# Shaping an antibody against the Lj965 prophage protein

The target is the Lj965 prophage protein, or possibly one domain of it: MTTIIGFEEYFSKIERKNCMRLIPVKQATTLLKRICNDKSKYREIKLLTAKKGRSITVKNNGIELTLIENGYLHFSKNYSLKEISTCRHAVQAAFRKEFPRSNRAYLMTVLE

The starting binder is an antibody Fv, a pair of heavy and light variable domains: VH: DVQLQESGPSLVKPSQTLSLTCSVTGDSVSRRVWSWIRKFPGNRLEYMGYVTPLGETGYNPSLKSRISITRDTSKNQYYLDLNSVTTEDTATYYCANKSLRYWGQGTLVTVSA VL: DIVLTQSPATLSVTPGNSVSLSCRASQSIENYLHWYQQKSHESPRLLIKYASVLLSGIPSRFSGSGSGTDFTLSINSVETEDFGMYFCQQGAQLLLTFGGGTKLEIK

The site centers on a target helix carrying the aromatic F7 and F11 and the acidic E8 and E15. Flanking it are the N-terminal stretch around I4 and the C-terminal stretch from T109 to E112. Every structure and binding outcome here comes from prediction, not from measurement.

Antibody residues carry H: or L: for their chain, and target residues have no prefix. Numbering runs sequentially along each chain. Each round makes one mutation in the best design so far, and only improvements are carried forward.

## The target's two ends and the light chain

H:S99, in the third heavy loop, hydrogen-bonds to the backbone of E112. Is H:S99V tolerated without loss of affinity? No, predicted affinity falls. The variant cannot be placed reliably on the target, so the loss of serine's hydroxyl is only a plausible cause.

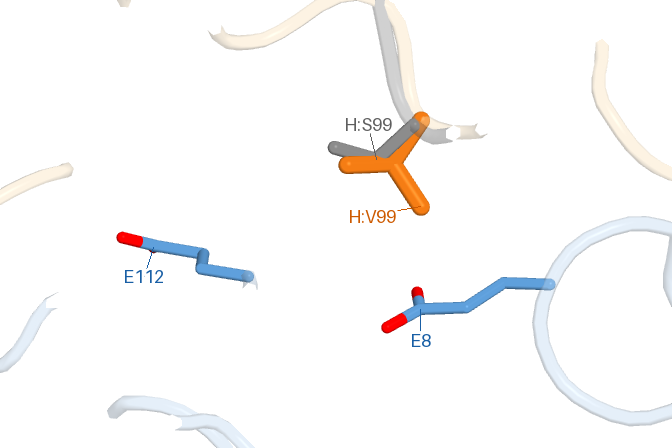
H:S99V near E8 and E112, with the old side chain gray, the new one orange and target residues blue. Throughout, dashed lines are the polar contacts of just the one model drawn; the description keeps to bonds found in a majority of the models.

L:S56, in the second light loop, rests against D38 and K39. True or false: L:S56K would outperform the best design so far? False, the two are predicted to tie. The lysine touches G62 instead, forming no salt bridge with D38.

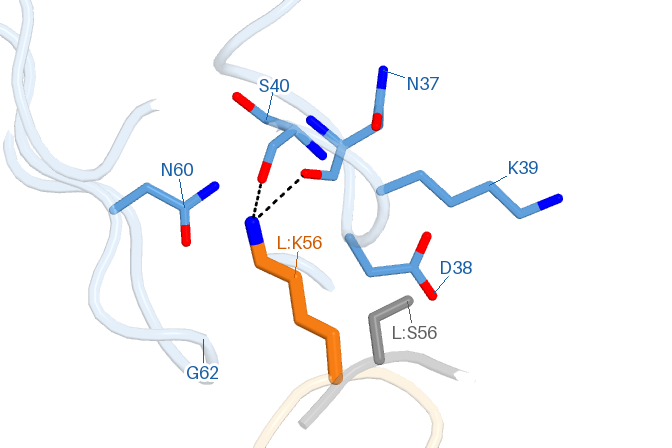
L:S56K with the target's D38, K39, S40 and G62.

L:L94, in the third light loop, nestles against F7, Y10 and F11. Does L:L94W make a weaker binder? Yes, the prediction is weaker. Tryptophan keeps only F7, and light-chain contacts with I63 and K39 disappear. Its broad ring probably fits this aromatic cluster less well than leucine does.

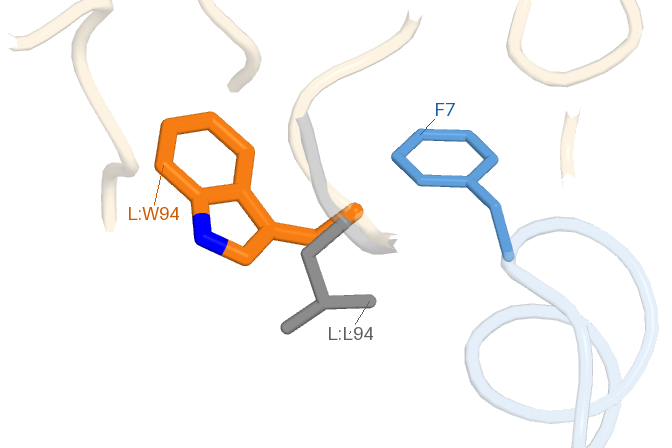
L:L94W beside F7, with the old binder laid onto the new pose.

L:Y32, in the first light loop, lies against I4 and G6 and hydrogen-bonds to their backbones. Would you expect L:Y32L to help engage the target? No, modelled engagement seems unaffected. Leucine still touches I4 without either bond, which suggests those bonds are dispensable.

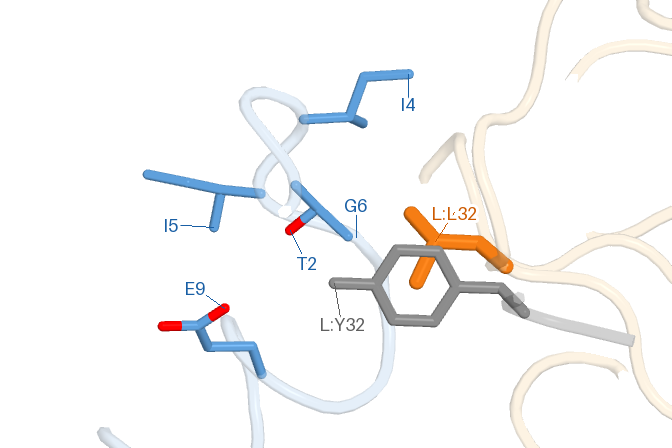
L:Y32L with the target's I4, G6 and E9.

## The helix and its flanks

H:R32, in the first heavy loop, touches E15, T109 and L111, and hydrogen-bonds to the side chain and backbone of T109. What happens to binding with H:R32T? Very little, by prediction. Threonine gives up the C-terminal strand but hydrogen-bonds to E15, while L:K49 gains a salt bridge with E8. The gains may offset the losses.

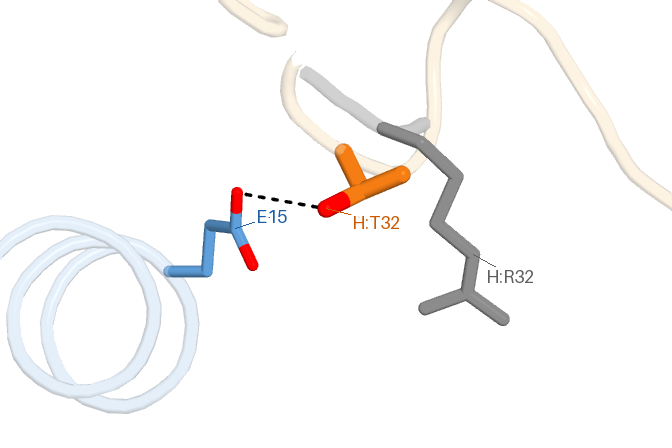
H:R32T beside E15, with the old binder laid onto the new pose.

H:K98, in the third heavy loop, lies along F7 and F11 and forms salt bridges with E8 and E15. Can the design take H:K98T without losing affinity? No, computed affinity drops. Threonine manages a hydrogen bond to E15, but the salt bridges and aromatic contacts go. It is probably too short to span this face of the helix.

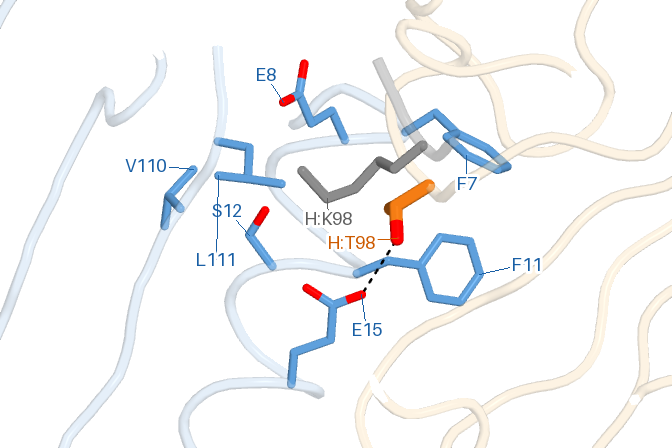
H:K98T among the target's F7, E8, F11 and E15.

L:S28, in the first light loop, only grazes I4. True or false: L:S28A would bind better than the best design so far? False, the prediction is a tie. Alanine is just as marginal to I4, so the hydroxyl seems to contribute little.

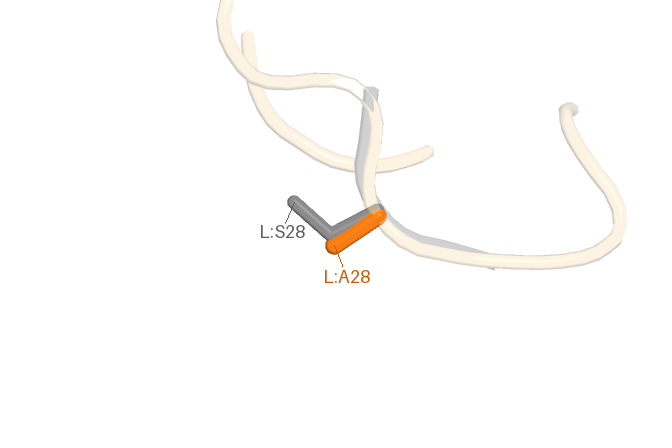
L:S28A, with the old binder laid onto the new pose and no target residue close enough to draw.

H:P53, in the second heavy loop, lightly brushes I14, E15 and N18. Does H:P53K weaken the binder? Yes, it is predicted to. No trustworthy arrangement of the complex emerges, so contacts cannot explain the loss. Proline restricts the backbone and may be holding this loop in shape.

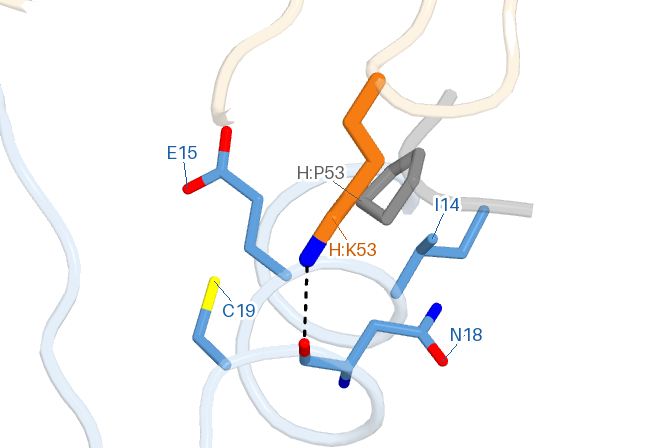
H:P53K near I14, E15, N18 and C19.

L:G91, in the third light loop, shares a backbone-to-backbone hydrogen bond with F7. Should L:G91L help the antibody engage? No, predicted engagement stays about level. The bond survives, as it needs no particular side chain. L:A92 picks up I4 while H:Y50 and H:K98 lose F7, perhaps an even trade.

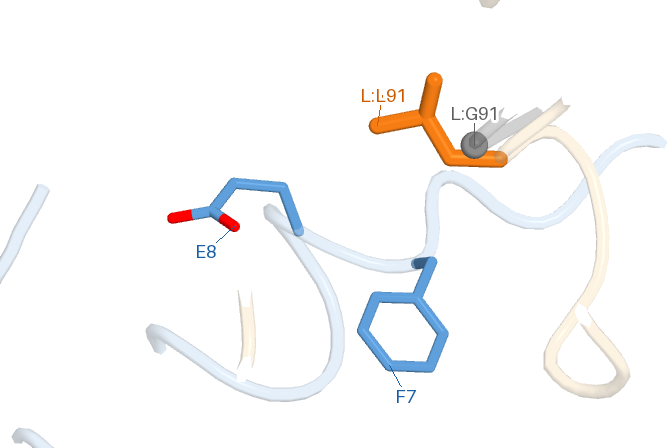
L:G91L beside F7 and E8.

L:I29, in the first light loop, scarcely reaches I4. What does L:I29M do to binding? The computed result is roughly unchanged, and methionine hardly touches I4 either. L:A92 and L:Q93 gain backbone bonds to I5, which may compensate for bonds that L:E30 and L:Y32 lose along the same stretch.

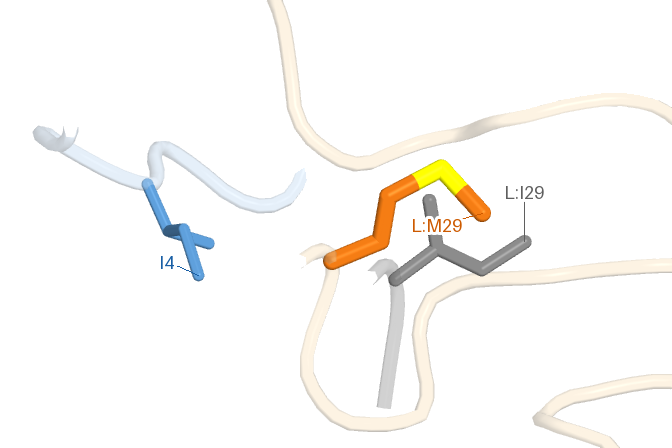
L:I29M next to the target's I4.

Back at H:P53, on the fringe of I14, E15 and N18, is H:P53F tolerated without loss of affinity? No, affinity is predicted to fall, and the modelled complex is again unreliable. With both a charged and an aromatic replacement faring worse, the loop may need proline's rigidity or its compactness.

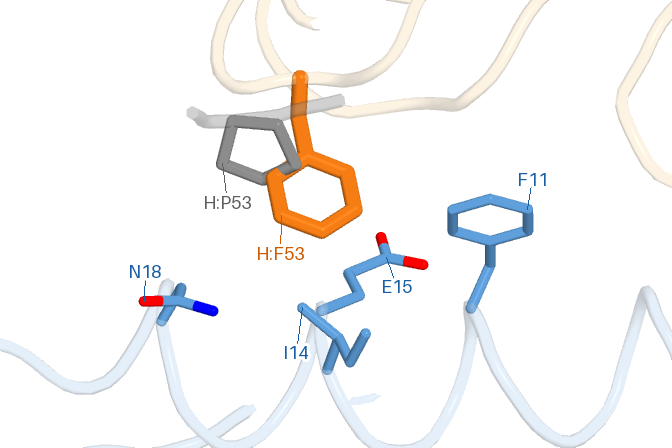
H:P53F near F11, I14, E15 and N18.

Next door, H:L54 leans on N18. True or false: H:L54I would beat the best design so far? False, they are expected to bind about equally. Isoleucine only skims N18, suggesting that close contact here matters little.

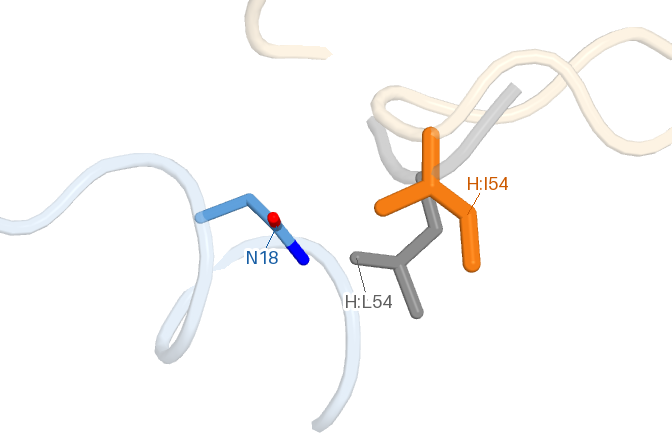
H:L54I beside the target's N18.

## The heavy loops between the helix and the C-terminal strand

H:R32 still spans E15, T109 and L111, with hydrogen bonds to T109. Does H:R32Y make a weaker binder? It is predicted to be stronger, in fact, and becomes the best design so far.

Tyrosine lies against E15 and L111 and hydrogen-bonds to T109. Its flat ring and polar tip plausibly suit a spot where a leucine sits near a threonine. The wider interface also adjusts: H:D27 gains a salt bridge with K41, while those from H:K98 to E8 and from L:K49 to E112 are lost.

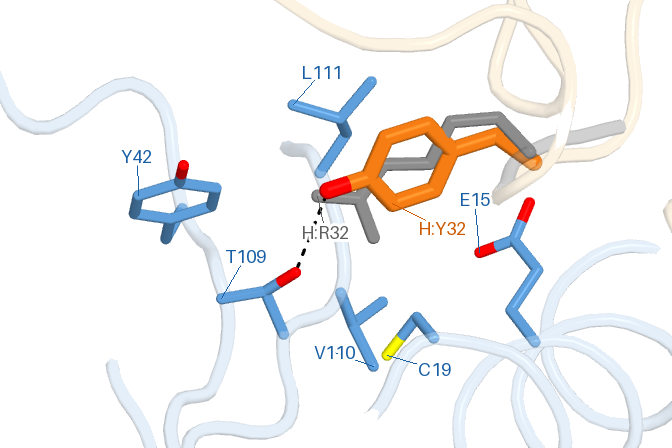
H:R32Y among the target's E15, T109 and L111.

The new H:Y32 now links E15 with T109 and L111. Would you expect H:Y32Q to help engagement? No, it is predicted to hinder it severely. Glutamine keeps only a faint touch on E15, and the bonds from H:G26 and H:D27 to K41 vanish. The ring may be steadying the whole loop.

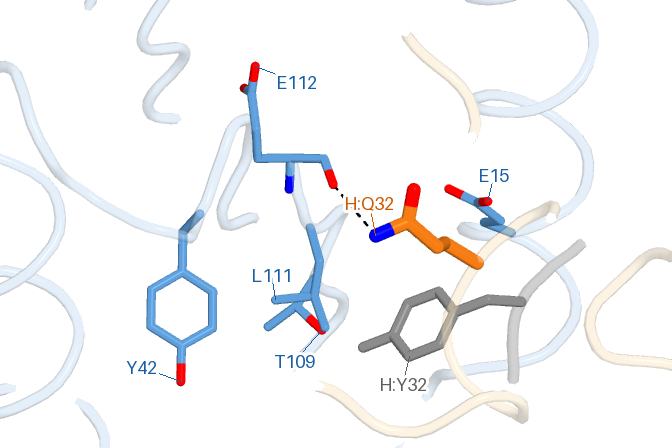
H:Y32Q with E15, T109, L111 and E112.

H:Y32F removes just the hydroxyl that tyrosine offers to T109. What happens to binding? Predicted binding gets weaker. Phenylalanine still covers E15 and L111, but the T109 bond is gone, as are light-chain bonds to R43 and D38. The hydroxyl appears to matter alongside the ring.

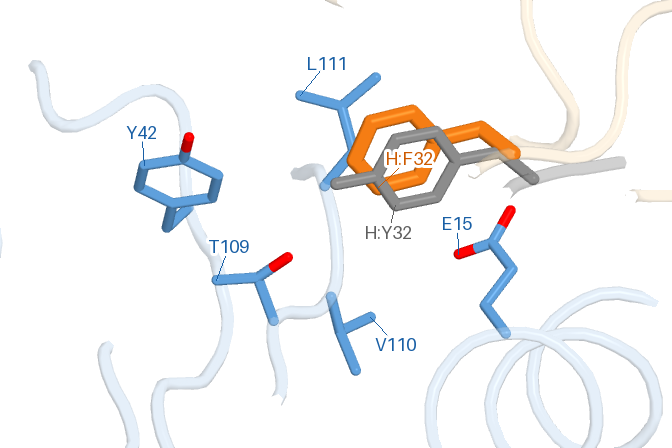
H:Y32F beside E15, T109 and L111.

In the design carrying H:Y32, H:K98 touches F7, E8 and F11, hydrogen-bonds to S12, forms a salt bridge with E15 and sits near the positive R43. Is H:K98L tolerated without loss of affinity? Yes, predicted affinity is about unchanged, so lysine stays.

Leucine retains contact with F7, E8, F11 and E15, shedding both the polar bonds and the possible repulsion from R43. Set beside the threonine result, this suggests that covering the helix matters more than charge, though the two were tried in different designs.

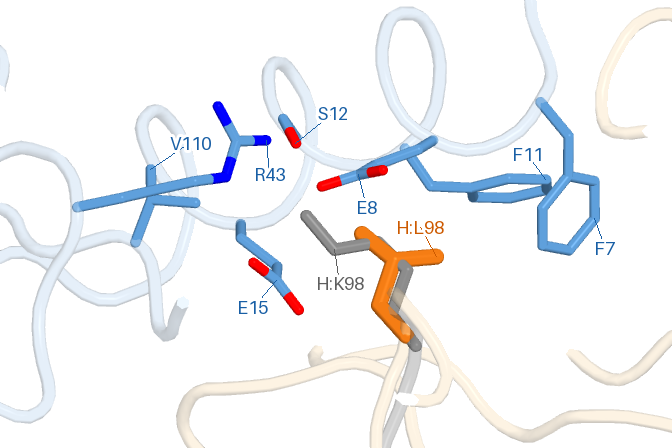
H:K98L among F7, E8, F11, E15 and R43.

H:G26, in the first heavy loop, hydrogen-bonds to K41 through its backbone. True or false: H:G26T would outperform the best design so far? True, predicted binding improves, and the mutation is kept.

Threonine itself hardly meets K41, so its own contacts do not explain the gain. Elsewhere, H:D27 settles against L111, and H:K98 reaches E112 and the backbone of L111. Replacing a flexible glycine may favor a loop shape that seats the C-terminus better.

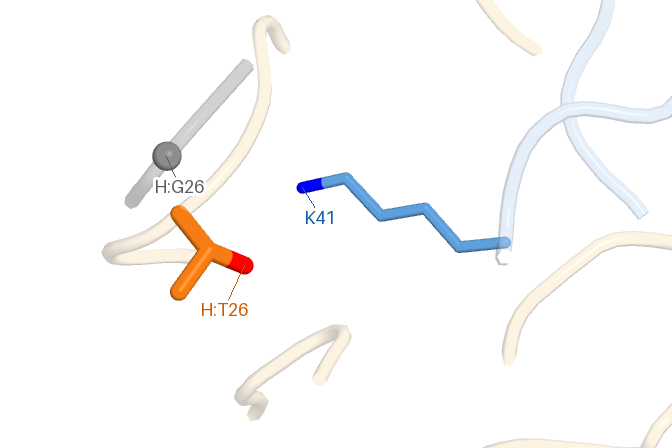
H:G26T next to the target's K41.

With H:T26 in place, H:Y32 still contacts E15 and L111 and bonds to T109. Does H:Y32K weaken the binder? Yes, predicted binding is far weaker. The antibody shifts on the target, lysine touches only E15, and H:D27 loses both K41 and L111. A positive charge near E15 seems a poor substitute for tyrosine's fit.

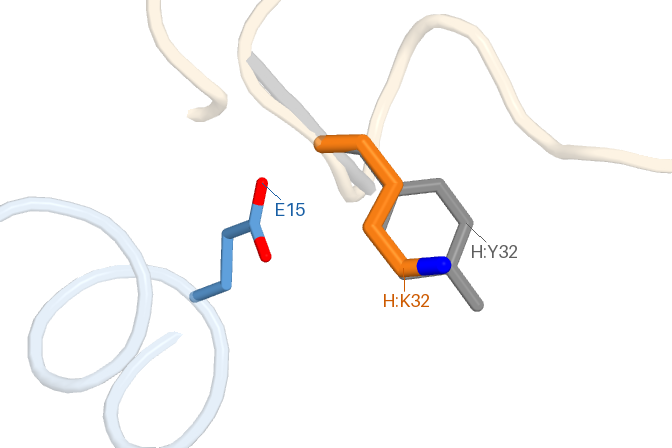
H:Y32K beside E15, with the old binder laid onto the new pose.

## The whole interface

The best design overall carries H:R32Y and H:G26T: VH: DVQLQESGPSLVKPSQTLSLTCSVTTDSVSRYVWSWIRKFPGNRLEYMGYVTPLGETGYNPSLKSRISITRDTSKNQYYLDLNSVTTEDTATYYCANKSLRYWGQGTLVTVSA VL: DIVLTQSPATLSVTPGNSVSLSCRASQSIENYLHWYQQKSHESPRLLIKYASVLLSGIPSRFSGSGSGTDFTLSINSVETEDFGMYFCQQGAQLLLTFGGGTKLEIK

It is predicted to bind far better than the starting antibody, although confidence in its modelled interface is only moderate.

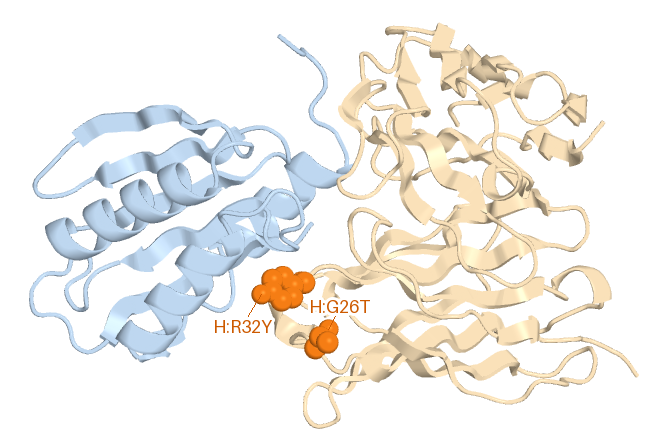
The final complex, with the target pale blue, the binder pale orange and the side chains changed by H:R32Y and H:G26T as orange spheres.

The predictions favor a binder that covers the helix while holding the C-terminal strand. The clearest preference is for H:Y32, with a ring against E15 and L111 and a hydroxyl for T109. H:T26 is favored over glycine, apparently indirectly. H:K98 seems to need enough length to cover F7 and F11, which leucine also supplies, and L:L94 gives the same aromatic cluster a medium-sized hydrophobic partner. H:Y50 and L:L96 also line that cluster, though neither was varied.

The predictions argue against replacing H:Y32, especially with glutamine or lysine, and against threonine at H:K98, tryptophan at L:L94 or valine at H:S99. They also favor keeping H:P53 over bulky replacements, despite its modest contact. The mutations tried in the first light loop and at L:S56, L:G91 and H:L54 make little difference, so those positions look more forgiving.